The target is an anti-sigma factor antagonist from Polymorphospora rubra.

Target sequence: MTFSTFNDLASLDALTLTWVTVGDGRVVLSVTGEVDIATSGELDRTLANVLHRPSVHRIEVDLAGLRFLDASGILALLRGSDRARRRGCQLLLTNVTPGVRRVLQITGASSVLGLGDGR

Starting binder: SLRDFFVKQMKEFVRDTEYEDSEEVEEKIEEIAKALEERDYDEVEELVEEISEILKDSENRILRTGFRAIILSIVEISGEPEFAEKLIEIMDKD

Predicted complex (target, then binder):
């Protein structure tokens, strides 16, 4: 059995954030939908909540379902990364689509944010 | 407005990073917003260069990256692609 989540979450126009603890202080946060001025606060709050969990030392932000990312979303990720670093926690982005990668590159965020599968 | 939103976002971001000279940067960001409203693109270029020099000395790479993201988004909203290229050159002088 591969997945317990529904693909219906990817059909929403709003932002859907889910996370699971995968062992050894690792959390996978799945981001589906759009991060913009209306939704970026939710991303910011969720990252802060995950960082408050005991023994978290690695957060993998899975962007496979992310369809749109603007400057407000980039700021939320940068805040999360800065907060994680201050607590000895590593924040990585995974499954970054080509369009999101280009936005991260143009802004210079790709040099600051860890890209776990960006080779 | 979208411009007001991005100005607010940058001010909150600067405060979150506890940058010592944040008041000066915040004032210049507000001046950028005013200059864009007046379509005074030469003034925007000057202000972006000034902020870039201030942030260059801070060694706060997170703050510099956030500033770039906001400025590029504001320029894209303006619909002036040649201006966006000019600002990228200014911010990339380092």
């Amino acid at each position: 059995m591969t997945f317990s989540t529904f693909n219906d979450l990817a059909s929403l126009d709003a932002l859907t954030l889910t996370w699971v603890t995968v062992g050894d202080g690792r959390v996978v946060l799945s981001v589906t939908g759009e991060v913009d001025i209306a939704t970026s606060g939710e991303l910011d709050r969720t990252l802060a909540n995950v960082l408050h969990r005991p023994s978290v030392h690695r957060i993998e932000v899975d962007l496979a379902g992310l369809r749109f990312l603007d400057a407000s979303g980039i700021l939320a990720l940068l805040r999360g990364s800065d907060r994680a670093r201050r607590r000895g926690c590593q924040l990585l982005l995974t499954n970054v689509t080509p369009g999101v990668r280009r936005v991260l590159q143009i802004t210079g965020a790709s040099s600051v944010l860890g890209l776990g599968d960006g080779r | 407005s979208l411009r007001d939103f991005f100005v607010k976002q940058m001010k909150e971001f600067v405060r979150d990073t506890e940058y010592e000279d944040s008041e000066e940067v915040e004032e210049k960001i507000e001046e950028i917003a005013k200059a864009l409203e007046e379509r005074d693109y030469d003034e925007v270029e000057e202000l972006v260069e000034e902020i870039s020099e201030i942030l260059k000395d801070s060694e706060n790479r997170i703050l510099r990256t956030g500033f770039r993201a906001i400025i590029l988004s504001i320029v894209e909203i303006s619909g002036e692609p040649e201006f966006a290229e000019k600002l990228i050159e200014i911010m990339d002088k380092d």

Every structure and outcome described here is a computational prediction, and none has been tested experimentally.

The first variant makes the substitution G66A in helix 4 of the binder, and predicted binding is improved. The starting design cannot be placed on the target with confidence, whereas the variant docks with A66 lightly touching target L75 and L78. Alanine favors a helix more than glycine does and offers a methyl group to these leucines, and either effect may contribute. G66A becomes the baseline, the best design so far, on which the next variant is built.

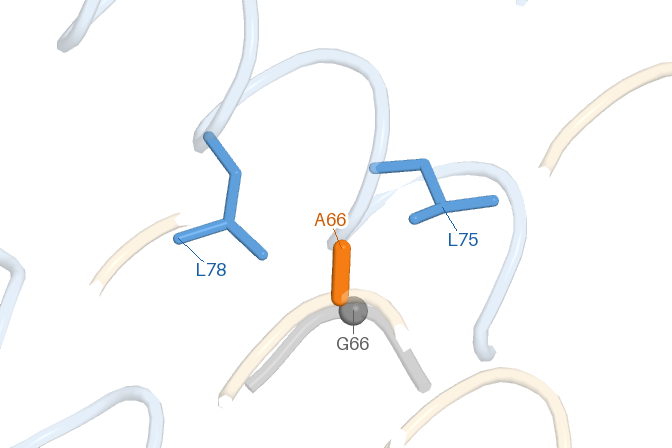
G66A beside target L75 and L78, with the old side chain in gray, the new one in orange and target residues in blue. Each close-up shows one of several predicted models, with close polar atoms joined by dashes; the discussion ignores those that don't recur across predictions.

With T17M, in binder helix 1, the modelled interface improves. The threonine only grazes target D82 and R86, while methionine packs against D82. Its longer, flexible side chain probably spans a gap that threonine leaves open. The substitution is kept.

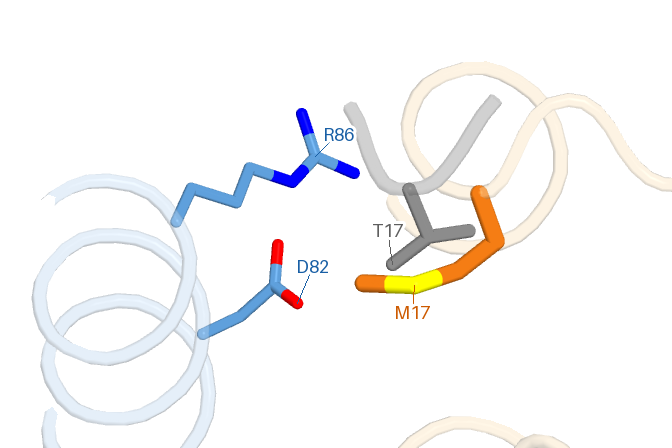
T17M with target D82 and R86.

L72A, in binder helix 4, is predicted to destabilize the complex. The leucine rests against target I106, and alanine makes no lasting contact. Shortening the side chain presumably exposes a hydrophobic surface that was usefully covered, and the baseline retains L72.

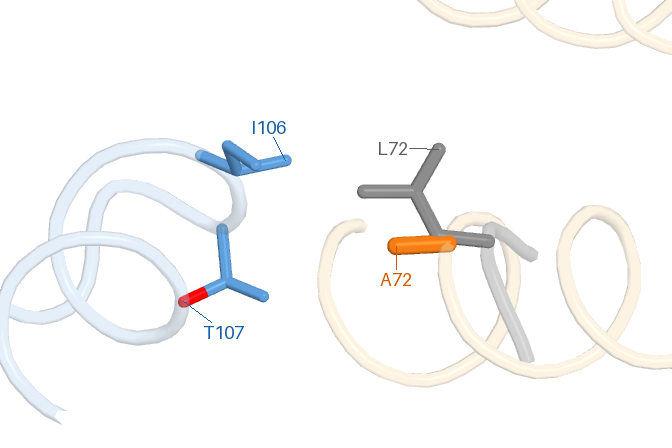
L72A with target I106 and T107.

T65H, on the same helix, sharply reduces predicted binding. Binder T65 sits against target L78, A109 and V112, but with histidine there is no longer a reliable docking arrangement. A bulky, polar ring is probably hard to accommodate among these nonpolar side chains. The variant is discarded.

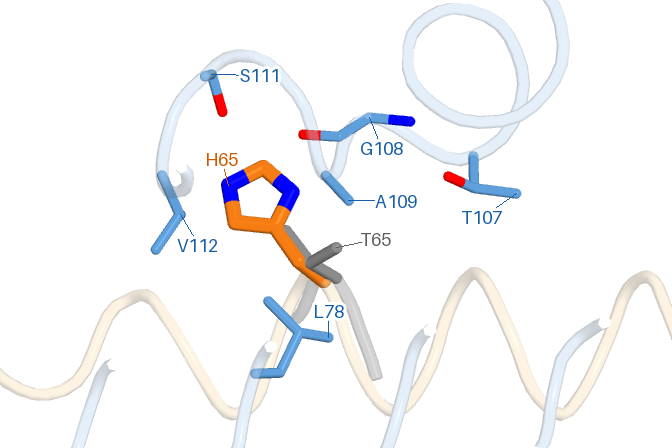
T65H among target residues including L78, A109 and V112.

The substitution R68Q is predicted to be severely damaging. From binder helix 4, R68 hydrogen bonds to the backbone of target I106 and lies against T107; the glutamine variant cannot be positioned confidently. Glutamine can also donate hydrogen bonds, but it is shorter and uncharged, so it may be a poorer partner for that backbone. Arginine stays.

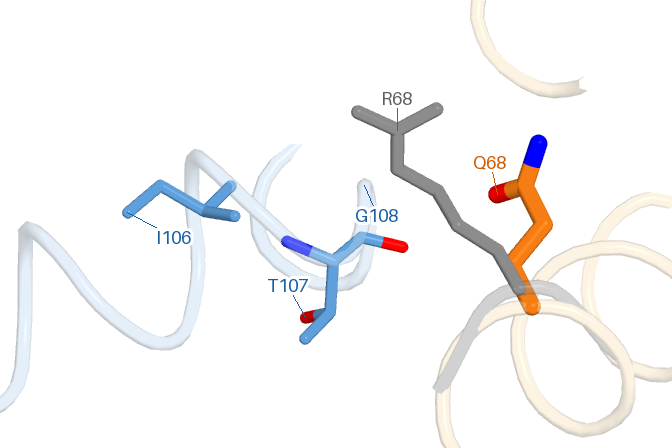
R68Q near target I106, T107 and G108.

Predicted affinity increases with T65V. Valine has nearly the shape of threonine, with a methyl in place of the hydroxyl. It keeps the contacts with target L78 and A109 and meets G108 instead of V112, while binder A66 settles against target L75. Helix 1 gives up some packing, between binder L2 and target I37 and between binder F5 and F6 and target S72. Taken with the histidine result, this suggests that position 65 suits a compact, nonpolar side chain. V65 joins the baseline.

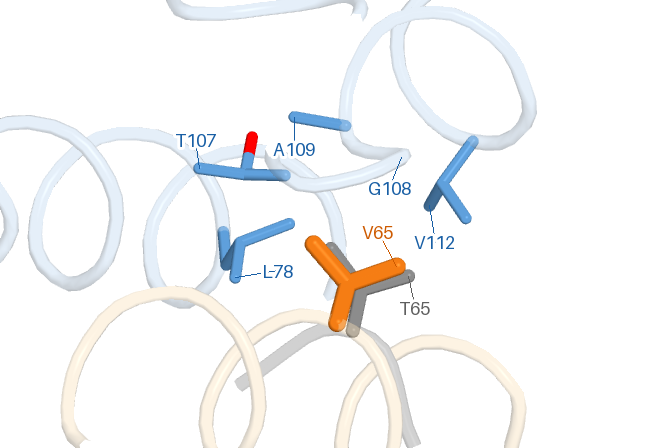
T65V with target L78, T107, G108, A109 and V112.

The next variant combines R61T, I62D and R68Q, all in helix 4, and the modelled interface deteriorates greatly. In the baseline, binder R61 hydrogen bonds to target S111, including its backbone, and binder I62 packs against target L78, D82 and V112. The variant has no dependable binding mode. Aspartate at 62 would put a negative charge beside nonpolar residues and another carboxylate, but R68Q alone already causes a failure of this kind, so the other two substitutions cannot be judged. None is kept.

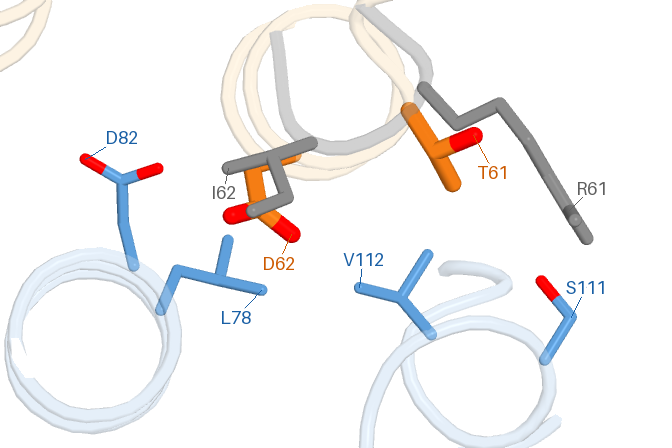
I62D and R61T, laid onto the baseline's pose, with target L78, D82, S111 and V112.

F5M, E12D and A66R together bring a large drop in predicted affinity. Beforehand, binder F5 packs against target I37, binder E12 brushes target R79, and binder A66 lies against target L75. Afterwards the binder's placement is uncertain. Forcing a long, charged arginine into the alanine's hydrophobic site is a plausible cause, although this variant does not separate the three changes. The baseline stands.

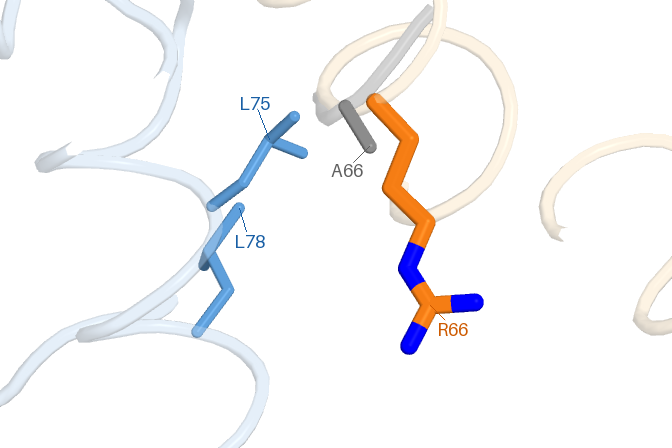
A66R beside target L75 and L78.

Predicted binding is reduced by E76Q in helix 4. Neither side chain makes a persistent contact with the target. Elsewhere, binder L72 packs more closely on target I106 and binder A66 loses its packing with target L75. These shifts do not clearly explain the result, and E76 is retained.

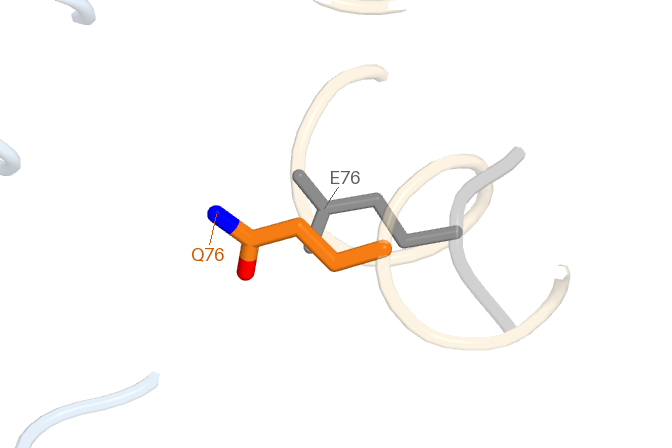
E76Q, with no target residue close enough to be drawn.

Pairing F13L in helix 1 with I88Q in helix 5 is predicted to destabilize the complex strongly. Binder F13 spans target L75, L78 and R79, whereas leucine reaches only R79. The faint contact between binder I88 and target I106 also disappears. Binder F5 and F6 now meet target S72 and binder Q9 meets target L75, but F6 leaves target I37 and binder A66 leaves L75. Poorer coverage of the target's leucines may be responsible, though the polar glutamine could contribute too. Both substitutions are dropped.

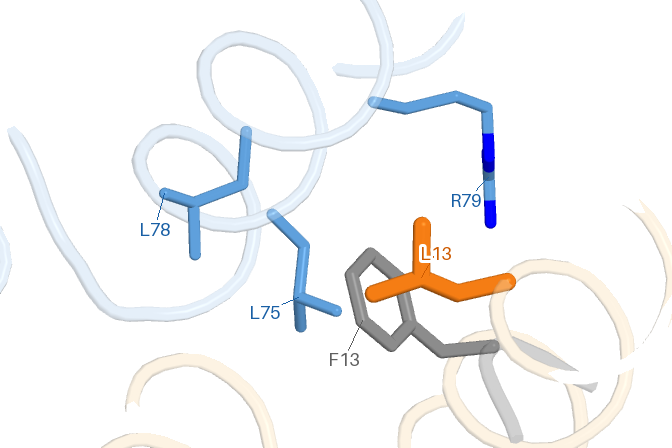
F13L with target L75, L78 and R79.

A variant carrying E12F, R68N and L72I lowers predicted affinity. The binder shifts on the target. Its new F12 packs against target R79, D82 and R83, and its I72 lies against target A71 and T107 instead of skimming I106. Binder N68 only grazes target T107, without arginine's backbone hydrogen bond.

The shift also brings binder F5 and Q9 onto target L75, and places binder R15 near the like charge of target R86. The salt bridge from binder D16 to target R79 is lost, as is the packing of binder F6 on target I37 and binder M17 on target D82. New packing apparently does not pay for these losses, and the baseline is unaltered.

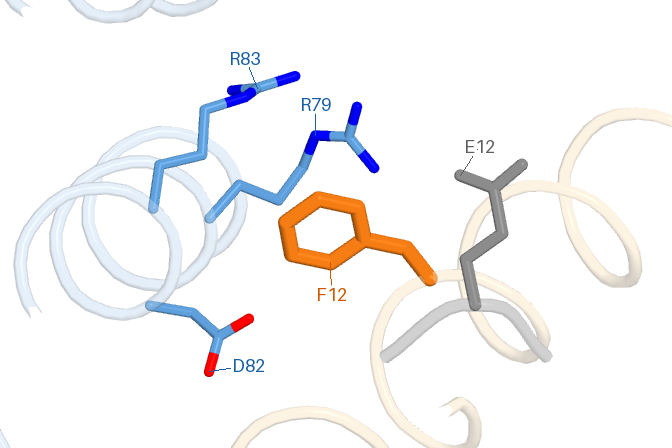
E12F with target R79, D82 and R83, the old binder laid onto the new pose.

With A69S in helix 4, the modelled interface deteriorates. Alanine nestles among target A71, I74 and T107, while serine keeps only the latter two. Binder R61 also loses its hydrogen bond to the backbone of target S111. A hydroxyl is probably costly to bury in this largely nonpolar spot, and A69 remains.

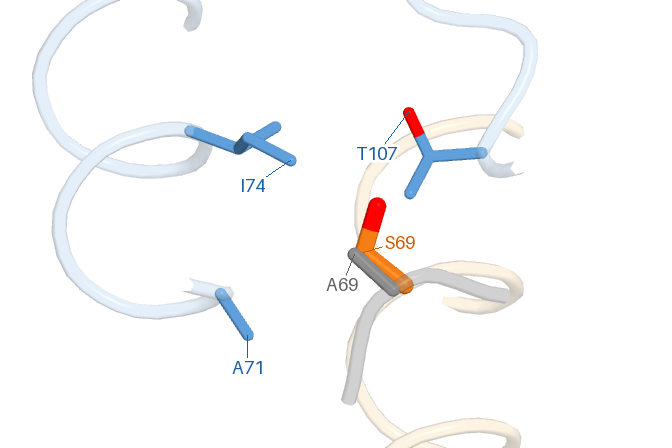
A69S among target A71, I74 and T107.

The combination of F6Y, E43K and I62Y is predicted to be advantageous. Binder Y6 preserves the phenylalanine's packing on target I37 and A71 and adds a hydrogen bond to D70. Binder Y62 preserves the isoleucine's contacts with target L78, D82 and V112, and both packs against and hydrogen bonds to S81. Position 43, in helix 3, stays out of contact. Binder L2 regains target I37 and binder V65 gains target V112, although binder R61 loses its bond to the backbone of target S111.

Tyrosine suits places where a nonpolar patch borders polar groups, since its ring can cover the patch while its hydroxyl finds a partner. That may be what helps here, but no single substitution can be credited. All three are carried forward.

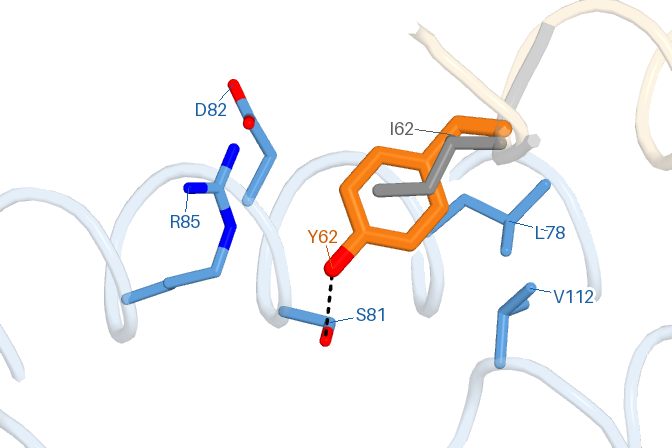
I62Y with target L78, S81, D82, R85 and V112.

Predicted binding is improved by I29L and E30D in helix 2, made together with D94A at the binder's C-terminus. None of these positions holds a contact with the target before or after, so the contacts offer no explanation. An effect on the binder's own fold or charge is possible. The variant becomes the baseline.

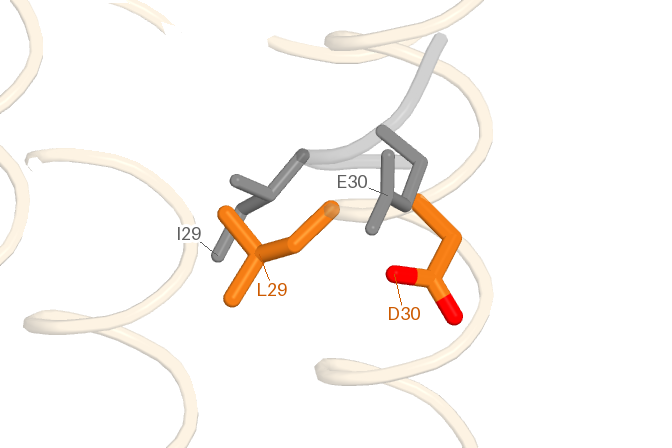
I29L and E30D, with no target residue near enough to be drawn.

D16E in helix 1 leaves predicted binding essentially unchanged. The aspartate forms a salt bridge with target R79. The longer glutamate keeps it, packs against R79 and also pairs with R83. Exposed salt bridges compete with water and restrict flexible side chains, which may be why the extra pairing brings no clear gain. The baseline keeps D16.

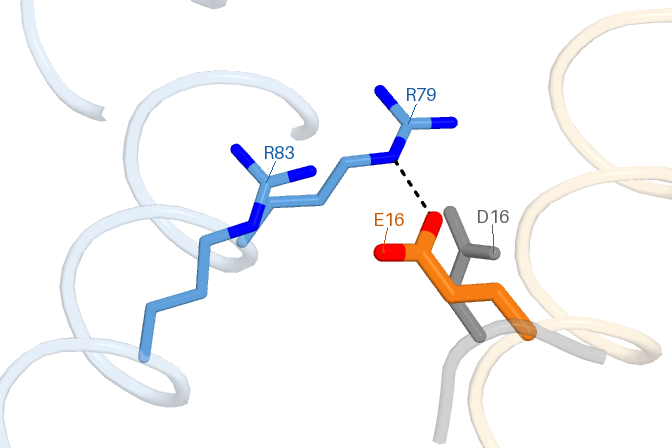
D16E with target R79 and R83.

F13M is predicted to be damaging. Methionine touches target L75 but gives up the phenylalanine's contacts with L78 and R79, and binder A69 loses its packing on target A71. Position 13 is changed alone here, and like leucine, methionine covers only part of the site. The broad aromatic ring appears to be the better fit, and it stays.

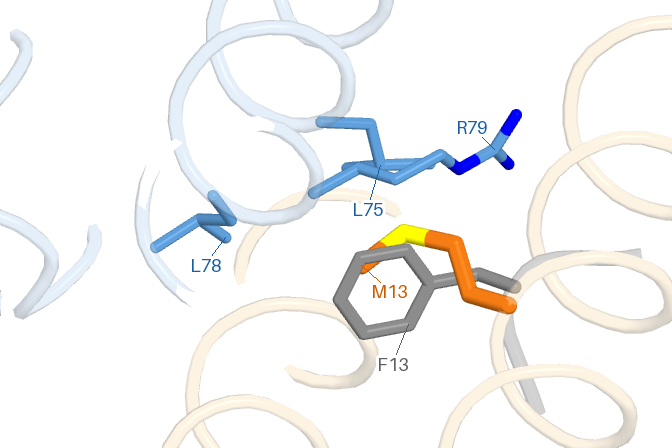
F13M with target L75, L78 and R79.

Predicted affinity decreases steeply with A69K. The alanine's snug position against target A71, I74 and T107 gives way to a complex that cannot be modelled with confidence. Lysine is probably too long for the space, and its charge would be difficult to bury. Since serine is also unfavorable, this site seems to call for a side chain that is both small and nonpolar. The substitution is not adopted.

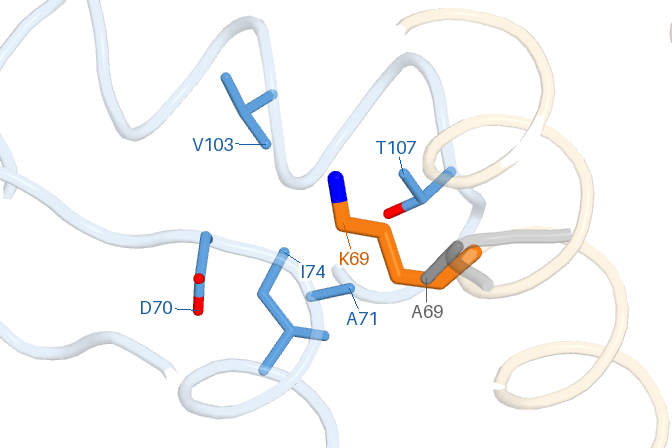
A69K with target D70, A71, I74, V103 and T107.

F5T and E53K together are predicted to stabilize the complex. Binder T5 packs against target I37 as the phenylalanine did, and binder Q9 gains a hydrogen bond to target S72. Position 53, in helix 3, is off the interface with either residue. The smaller threonine may let helix 1 settle differently, but a contribution from the charge reversal cannot be excluded. Both enter the baseline.

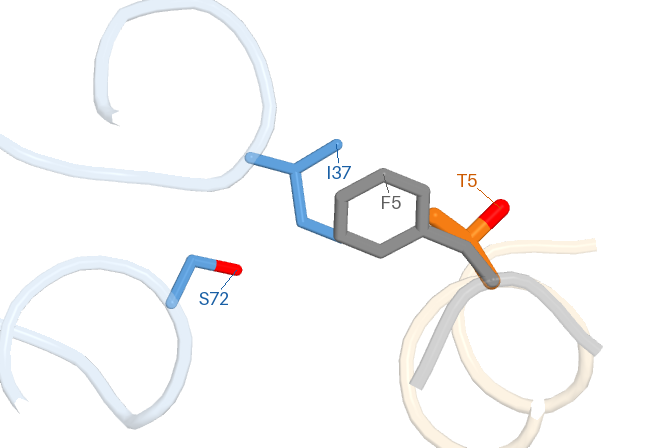
F5T with target I37 and S72.

E59G, in a binder loop, is predicted to be tolerated, with no appreciable gain or loss. Neither residue engages the target in a sustained way, which fits the neutral outcome. The baseline keeps E59.

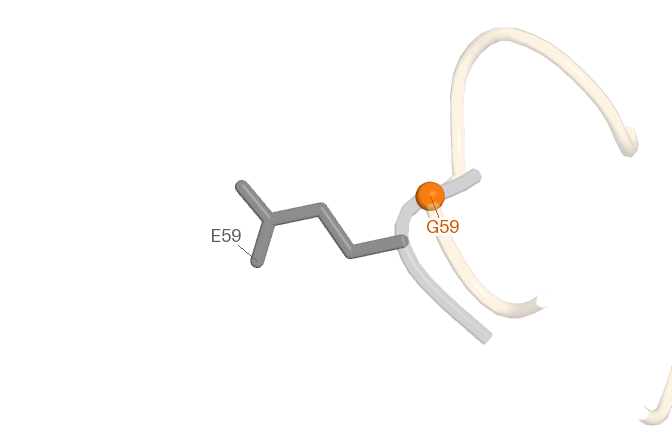
E59G, with no target residue within drawing range.

The best design overall is the one reached with F5T and E53K. It differs from the start by F5T, F6Y, T17M, I29L, E30D, E43K, E53K, I62Y, T65V, G66A and D94A. Its predicted binding is far better, and its interface is modelled with confidence.

Final binder: SLRDTYVKQMKEFVRDMEYEDSEEVEEKLDEIAKALEERDYDKVEELVEEISKILKDSENRYLRVAFRAIILSIVEISGEPEFAEKLIEIMDKA

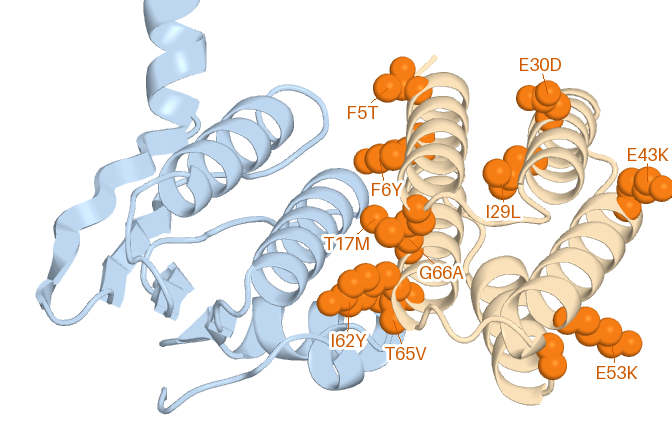
The whole final complex, with the target in pale blue, the binder in pale orange and the side chains that differ from the start as orange spheres.

For this target, the predictions favor a binder whose helices 1 and 4 cover the nonpolar surface around target A71, I74, L75, L78 and V112. At the center, they favor small nonpolar side chains at binder V65, A66 and A69, with an aromatic F13 spanning target L75, L78 and R79. Binder L72 supplies the hydrophobic reach to target I106, and M17 the length to meet target D82. Binder I70 also packs on target A71 and L75, and binder S73 bonds to the backbone of target A71, though neither is varied.

Around this core, the predictions favor arginine at binder 68, bonding to the backbone of target I106. An acidic residue at binder 16 pairs with target R79, with aspartate and glutamate doing about equally well. Tyrosines at binder 6 and 62 combine packing with hydrogen bonds to target D70 and S81, and binder T5 and Q9 meet target I37 and S72, although these features arise only in combined variants. The changes to avoid, as modelled, are a bulky polar residue at binder 65, a polar or charged one at 69, and the loss of the ring at 13 or of side-chain length at 68 and 72.